The target is an acylphosphatase from Geomicrobium.

Target sequence: MRYHIVVHGAVQGVGFRQFTLQTAKKHHLSGWVRNRSDGAVEMNVQGDHSSMDSFLEEIRKGNDLSNVEDFITTKKENENDDSTFKIVY

Starting nanobody, numbered sequentially along the chain: QVQLVESGGGLAKPGGSLRLSCVATGTISSNSIMGWYRQAPGKDRELVAEIFASGFRLYADSVKGRFTISRDDAKNAVYLQMSDLKSEDTAVYYCNIDDEVRRGGLLITIEYWGQGTRVTVSS

The predicted pose of the binder on its target:
Amino acid sequence: MRYHIVVHGAVQGVGFRQFTLQTAKKHHLSGWVRNRSDGAVEMNVQGDHSSMDSFLEEIRKGNDLSNVEDFITTKKENENDDSTFKIVY
Amino acid sequence: QVQLVESGGGLAKPGGSLRLSCVATGTISSNSIMGWYRQAPGKDRELVAEIFASGFRLYADSVKGRFTISRDDAKNAVYLQMSDLKSEDTAVYYCNIDDEVRRGGLLITIEYWGQGTRVTVSS
């Protein structure tokens, strides 16, 4: 299953992309994460149901320095899975 | 085979409330994702809400704060409590269960859909 996610709040400059990367790797998810020019963090995440469930719970809570205010998700069709998760600049 | 039986649709006035129910017959795995979609006339079907096995919930931005999804795994049921209804909520609402089962070392996804229940919001 795959989601495109936009996170609004105090989420840039607080280690949130690195937190997202570590969390995605912990749960064996593939995709990417990047900062947007509007201050949001944007990501694309693919994996199985249980991995996604755990990932979404952790990302919604955020890391110690972040404050997740809005969590916008769009469900997408699966794509080719290269088993990697990367920060994109 | 799994079949989804939806109920609770109907006519409401703006600001009103409805509760949709969906009960699945048959066996559903413990990691299923249950949800509600809607389709208004002339529009694409859109996700309204999903609930994960853990109870983690996702909502479309247009319904946040007004709709609440819940599940009862003992009954194989998913519910949508709709409050503060608006005319733009008028649509056919579909129950969805996205099940994931392990067969022969593979994870296979199986989607189940209800027949739809109409919700009409008009003054």

All structures and effects on binding described here are a structure prediction model's estimates, and none has been measured.

## Design 1: D98W

In the binder's CDR3, D98 rests against the target's H49 and forms a salt bridge with its K75. What does D98W do?

Result: Predicted affinity is far lower, and the model cannot place the binder with confidence. Tryptophan cannot pair with a lysine's charge as aspartate does, and its large ring probably crowds the site. The starting design stays.

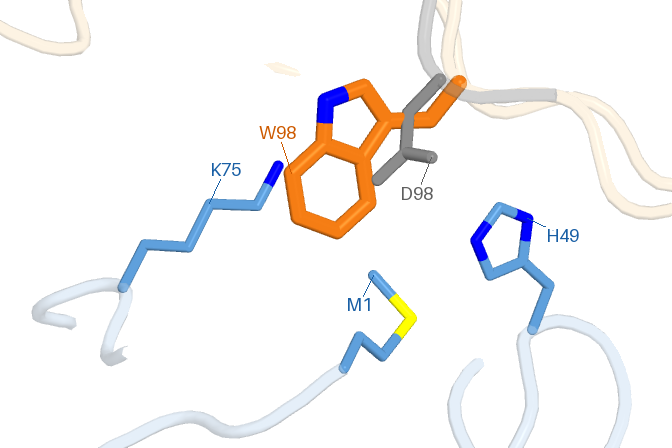
D98W near the target's M1, H49 and K75, with the old side chain in gray, the new one in orange and target residues in blue. Here and below, any dashes link polar atoms that lie close in one sampled model; the text goes by what most predictions agree on, which may be fewer bonds.

## Design 2: D99E/E100P

The binder's D99 only grazes the target's H49. Its neighbor E100 lies against the target's D48 and H49 and hydrogen bonds to the H49 backbone, although its charge is close to the like charge of D48. How does D99E/E100P fare?

Result: The modelled interaction gets much weaker, with no reliable pose. Proline removes the hydrogen-bonding side chain and restricts the CDR3 backbone, which could explain the loss, but the two substitutions cannot be separated here. Neither is kept.

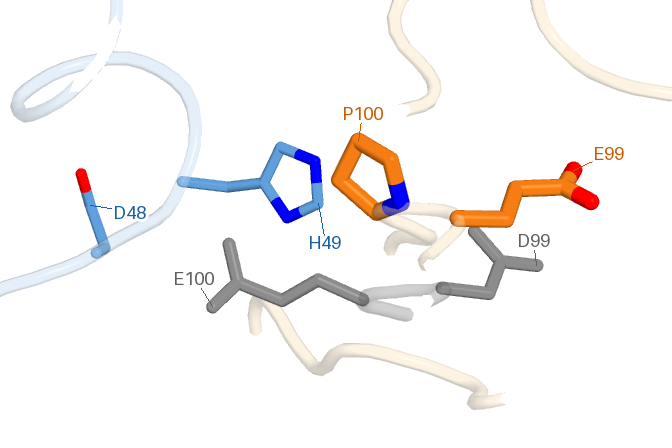
D99E and E100P beside the target's D48 and H49.

## Design 3: N31T/R57L

N31 in CDR1 makes a backbone hydrogen bond to the target's H49, while R57 in CDR2 has only marginal contact with the target's R60. What follows from N31T/R57L?

Result: This design scores below the starting one and is dropped. T31 keeps the backbone bond and L57 still brushes R60, so the contacts explain neither the decline nor which substitution causes it.

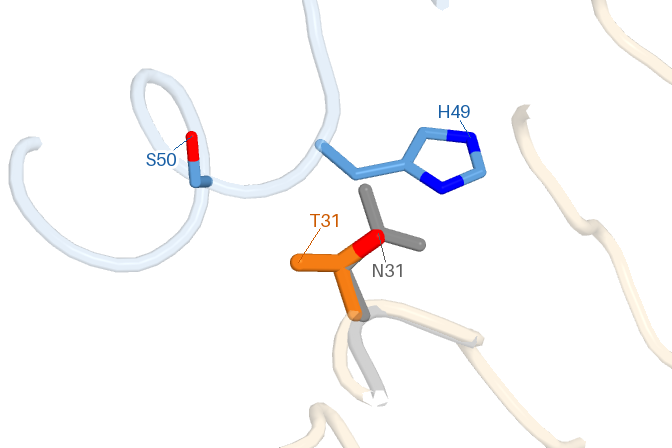
N31T next to the target's H49 and S50.

## Design 4: S54N/L107I

The binder's S54, in CDR2, hydrogen bonds to D53 and E57 on a target helix. L107 in CDR3 leans on the target's D48. What is the effect of S54N/L107I?

Result: The pair is predicted to diminish binding greatly, and no dependable complex emerges. Asparagine may be too long to reproduce serine's short hydrogen bonds, or isoleucine's branching near the backbone may disturb CDR3. Either could be responsible, and both are discarded.

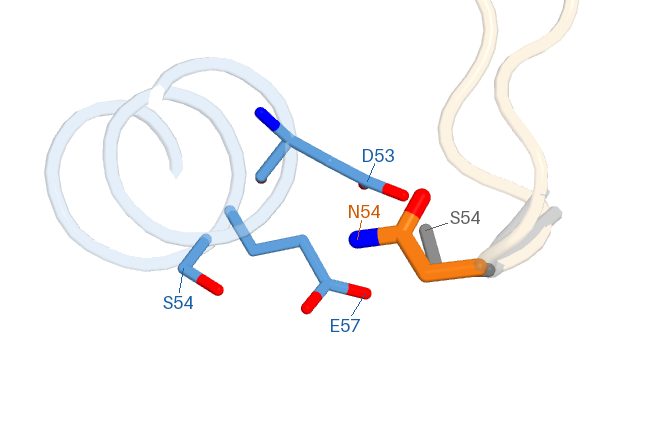
S54N, laid onto the earlier design's pose, with the target's D53, S54 and E57.

## Design 5: F52W

F52 in CDR2 nestles among the target's M1, Y3, M52, D53 and L56, a largely hydrophobic patch where strand meets helix. How does F52W change things?

Result: The binder is predicted to bind far more weakly and loses its well-defined placement. The likely reason is that phenylalanine already fills the space, leaving no room for a larger ring. F52 remains.

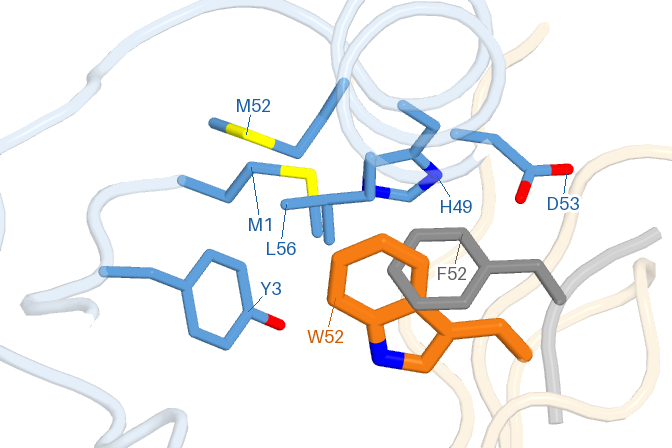
F52W among the target's M1, Y3, H49, M52, D53 and L56.

## Design 6: E100Y

The binder's E100 contacts the target's D48 and H49 and bonds to the H49 backbone, while carrying the same charge as D48. What happens with E100Y alone?

Result: Predicted affinity is much lower, and the pose becomes uncertain. Tyrosine removes the charge repulsion, but like proline it presumably cannot reproduce glutamate's fit and hydrogen bond. Those seem to matter more than the repulsion, and E100 stays.

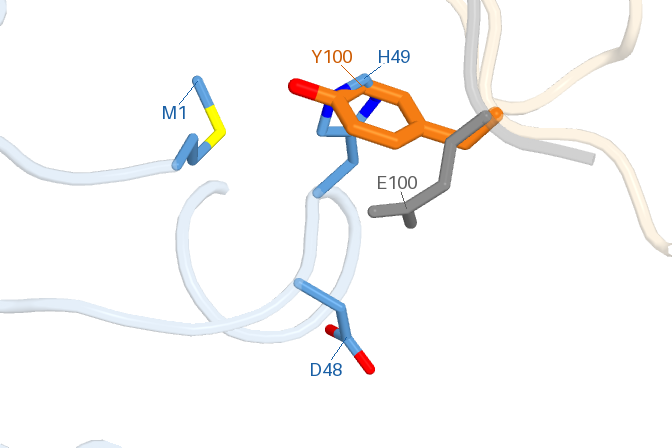
E100Y, laid onto the earlier design's pose, near the target's M1, D48 and H49.

## Design 7: D99S

D99 of the binder sits at the fringe of the interface, just reaching the target's H49. Does D99S make a difference?

Result: The modelled interaction is essentially unchanged. Serine has the same glancing contact with H49, which suggests that the charge at this position contributes little. The starting design is still the best so far.

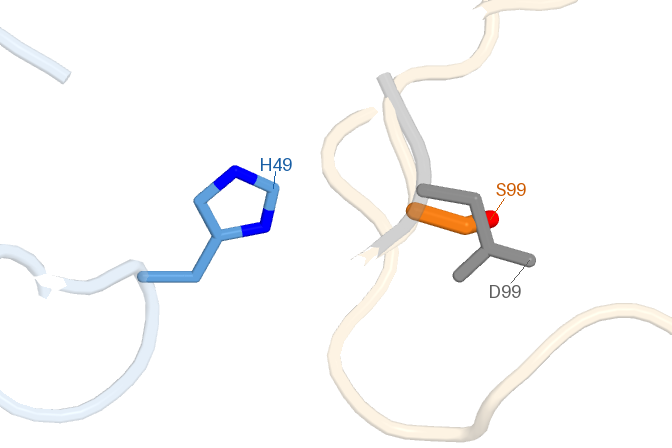
D99S beside the target's H49.

## Design 8: E111Y

E111 lies late in the binder's CDR3 and has no consistent contact with the target. How does E111Y compare?

Result: It scores above the starting design and becomes the best design so far. Y111 makes no consistent contact either, so the contacts do not account for the gain. An indirect effect on the shape or charge of this acidic loop is possible.

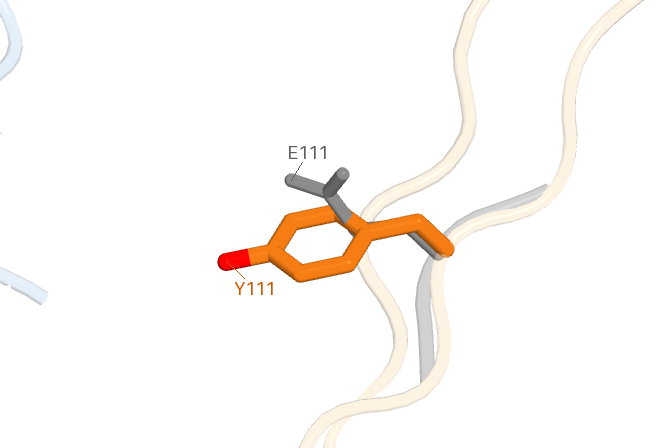
E111Y, with no target residue close enough to be drawn.

## Design 9: N31T

The binder's N31 reaches the target's H49 through a backbone hydrogen bond. What does N31T do by itself, now that Y111 is in place?

Result: Predicted affinity stays about level, and the substitution is not adopted. T31 makes the same bond, as expected for a contact that uses the main chain. This points to R57L as the likelier cause of the decline in design 3, although that design lacked Y111.

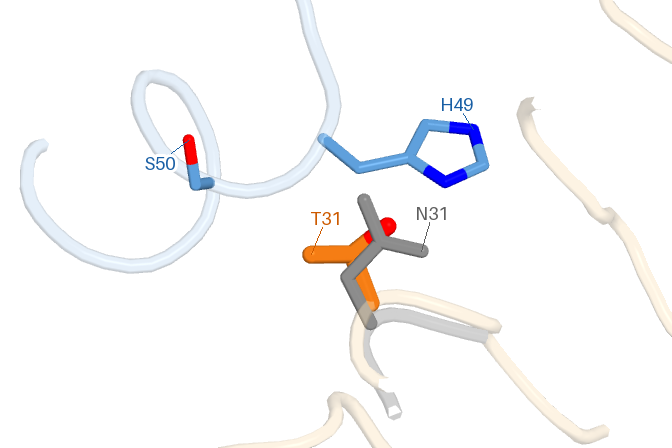
N31T with the target's H49 and S50.

## Design 10: F52Y

The ring of the binder's F52 is surrounded by the target's M1, Y3, M52, D53 and L56. F52Y adds a single hydroxyl to it. With what effect?

Result: The modelled interaction gets far weaker, and no convincing pose is found. Tyrosine and tryptophan both add bulk and a polar group, so this patch probably has neither spare room nor a well-placed hydrogen-bond partner. F52 is retained.

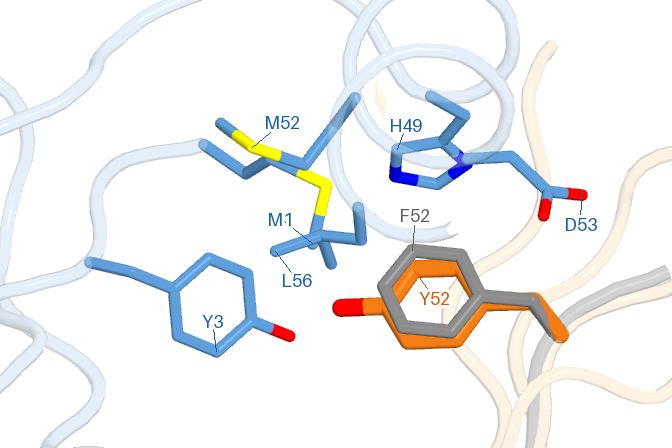
F52Y, laid onto the earlier design's pose, among the target's M1, Y3, H49, M52, D53 and L56.

## Design 11: N31T/T109E

The binder's N31 has its backbone bond to the target's H49, whereas T109 in CDR3 makes no lasting contact with the target. What comes of N31T/T109E?

Result: The pair is predicted to boost binding, and both substitutions join Y111 in the best design so far. T31 preserves the backbone bond. E109 lies against the target's M1 and hydrogen bonds to both the M1 backbone and H49. Since N31T alone was neutral in the same setting, the gain most likely comes from glutamate, which is long enough to reach these partners and can accept hydrogen bonds from them.

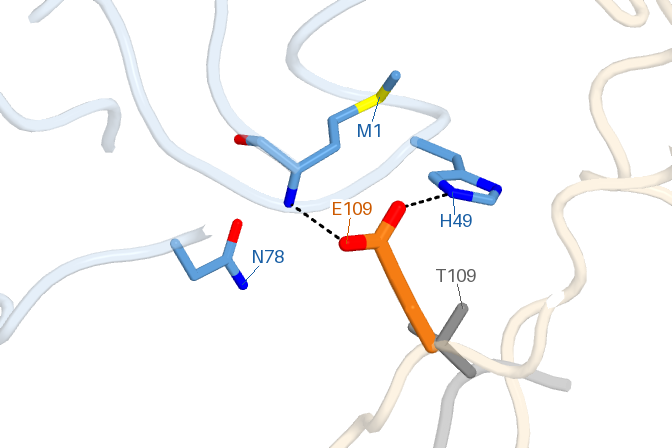
T109E near the target's M1, H49 and N78.

## Design 12: A53K/L58Y

In CDR2, A53 makes only slight contact with the target's D53, while L58 rests on the target's strand residues Y3, F71 and T73. How does A53K/L58Y turn out?

Result: It scores far below the best design so far, without a trustworthy pose, and is set aside. A lysine could in principle pair with D53, but both substitutions add bulk to a closely fitted loop. Crowding is plausible, though it cannot be assigned to either one.

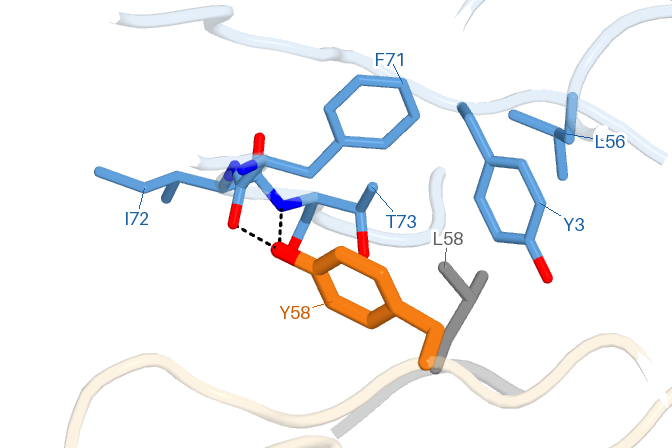
L58Y against the target's Y3, L56, F71, I72 and T73.

## Design 13: Y111R

In the best design so far, the binder's Y111 just skims the target's K75. What does Y111R bring?

Result: Predicted affinity hardly moves, so Y111 stays. R111 forms a salt bridge with the target's E77 but also brings its positive charge near K75. Meanwhile the binder's E109 loses its packing against M1 and its hydrogen bond to H49. The gains and losses appear to cancel.

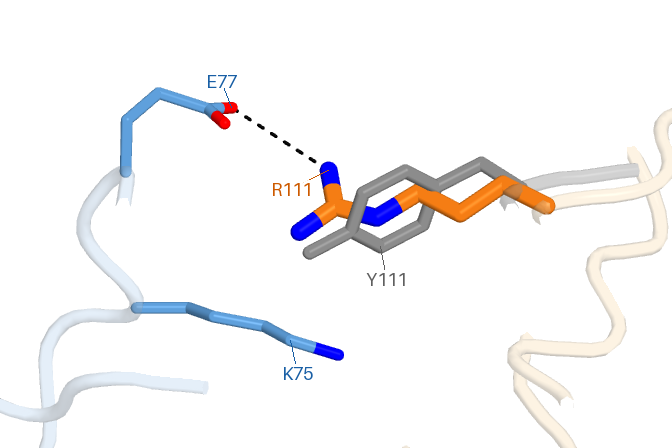
Y111R with the target's K75 and E77.

## Design 14: F52Y/D98E

The binder's F52 occupies the patch formed by the target's M1, Y3, M52, D53 and L56. D98 now hydrogen bonds to the target's H49, as well as lying against it and pairing with K75. What is the outcome of F52Y/D98E?

Result: This design is predicted to bind much more weakly, and the model settles on no clear arrangement. F52Y alone caused a similar loss, so little can be concluded about D98E except that it offers no rescue. Neither is carried forward.

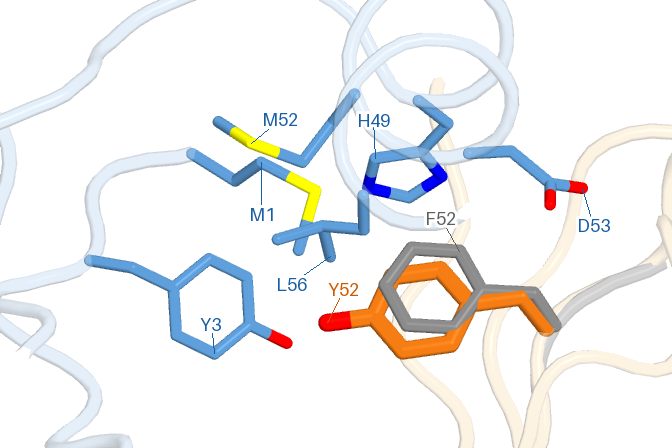
F52Y, laid onto the earlier design's pose, with the target's M1, Y3, H49, M52, D53 and L56.

## Design 15: E109M

The binder's E109 touches the target's M1 and hydrogen bonds to the M1 backbone and to H49. How does E109M, with a nonpolar side chain of similar length, perform?

Result: The modelled interaction gets weaker, and E109 is kept. M109 lies against H49, but the hydrogen bonds and the M1 contact are gone. Threonine did not reach the target and methionine does not bond to it, which suggests that this position needs both length and a polar tip.

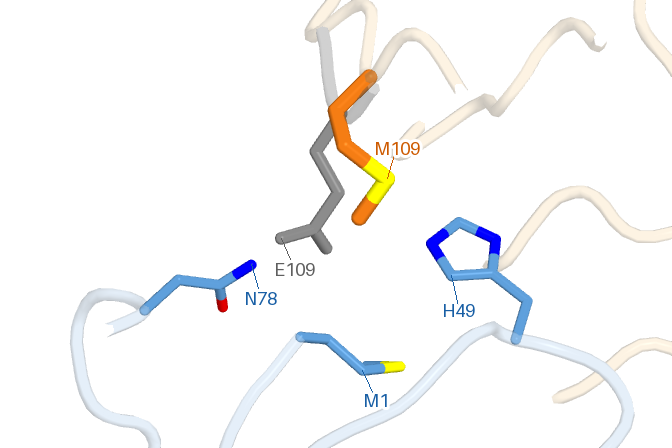
E109M near the target's M1, H49 and N78.

## Design 16: I33V

I33 in CDR1 sits against the target's M1 and H49. What happens when I33V shortens it by a methyl group?

Result: The binder is predicted to bind more tightly, and the substitution is kept. V33 still contacts M1 and H49. The binder's E50 now packs against the target's K75 instead of Y3, while keeping its hydrogen bond to Y3. The smaller side chain may let the surfaces settle together more comfortably, though the contacts only hint at this.

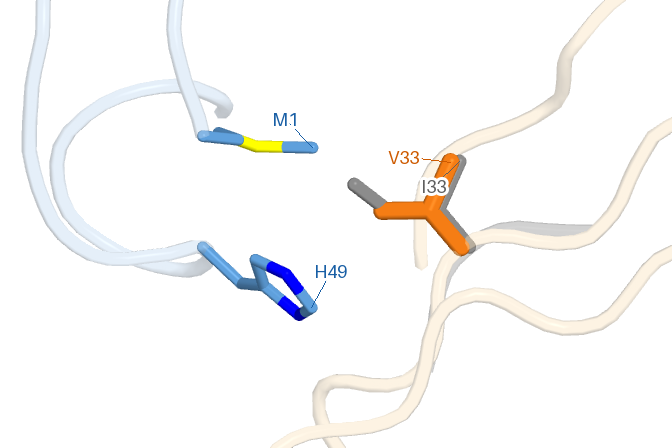
I33V beside the target's M1 and H49.

## The final design

The best design overall carries N31T/I33V/T109E/E111Y. It scores far above the starting nanobody, and its interface is predicted with confidence.

Final sequence: QVQLVESGGGLAKPGGSLRLSCVATGTISSTSVMGWYRQAPGKDRELVAEIFASGFRLYADSVKGRFTISRDDAKNAVYLQMSDLKSEDTAVYYCNIDDEVRRGGLLIEIYYWGQGTRVTVSS

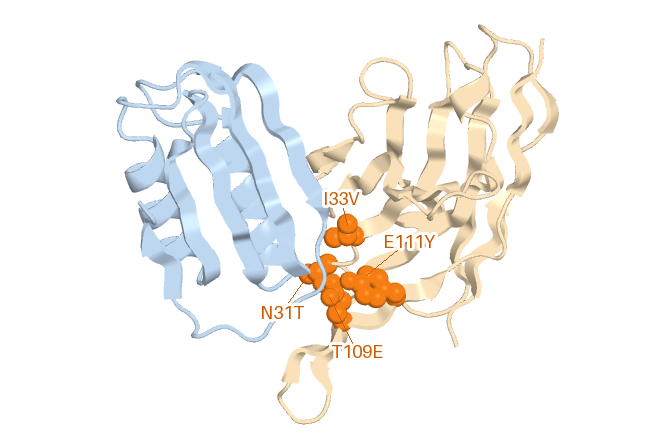
The whole final complex, with the target in pale blue, the binder in pale orange and the side chains that differ from the start as orange spheres.

## What this target wants

The predictions favor a hydrophobic center built on the binder's CDR2. Position 52 needs phenylalanine rather than tyrosine or tryptophan to fit among the target's M1, Y3, M52, D53 and L56. Beside it, the binder's F56 covers L56, E57 and R60, its L58 covers Y3, F71 and T73, and its small S54 hydrogen bonds to D53, although none of these three was changed alone.

Around the target's M1, H49 and K75, the predictions favor a compact valine at binder position 33 and acidic side chains at 98, 100 and 109. D98 bridges H49 and K75, E100 bonds to the H49 backbone, and E109 reaches M1 and H49. The binder's E50 and K64, never varied, add salt bridges to the target's K75 and D70. Position 31 accepts asparagine or threonine, and 99 accepts aspartate or serine. At 111, tyrosine is preferred to glutamate for unclear reasons, and arginine does about as well as tyrosine.

The predictions argue against extra bulk at position 52, large aromatics at 98 or 100, and a nonpolar replacement for E109. They also call for caution with proline at 100, leucine at 57 and larger residues in CDR2, which were tried in pairs that scored lower.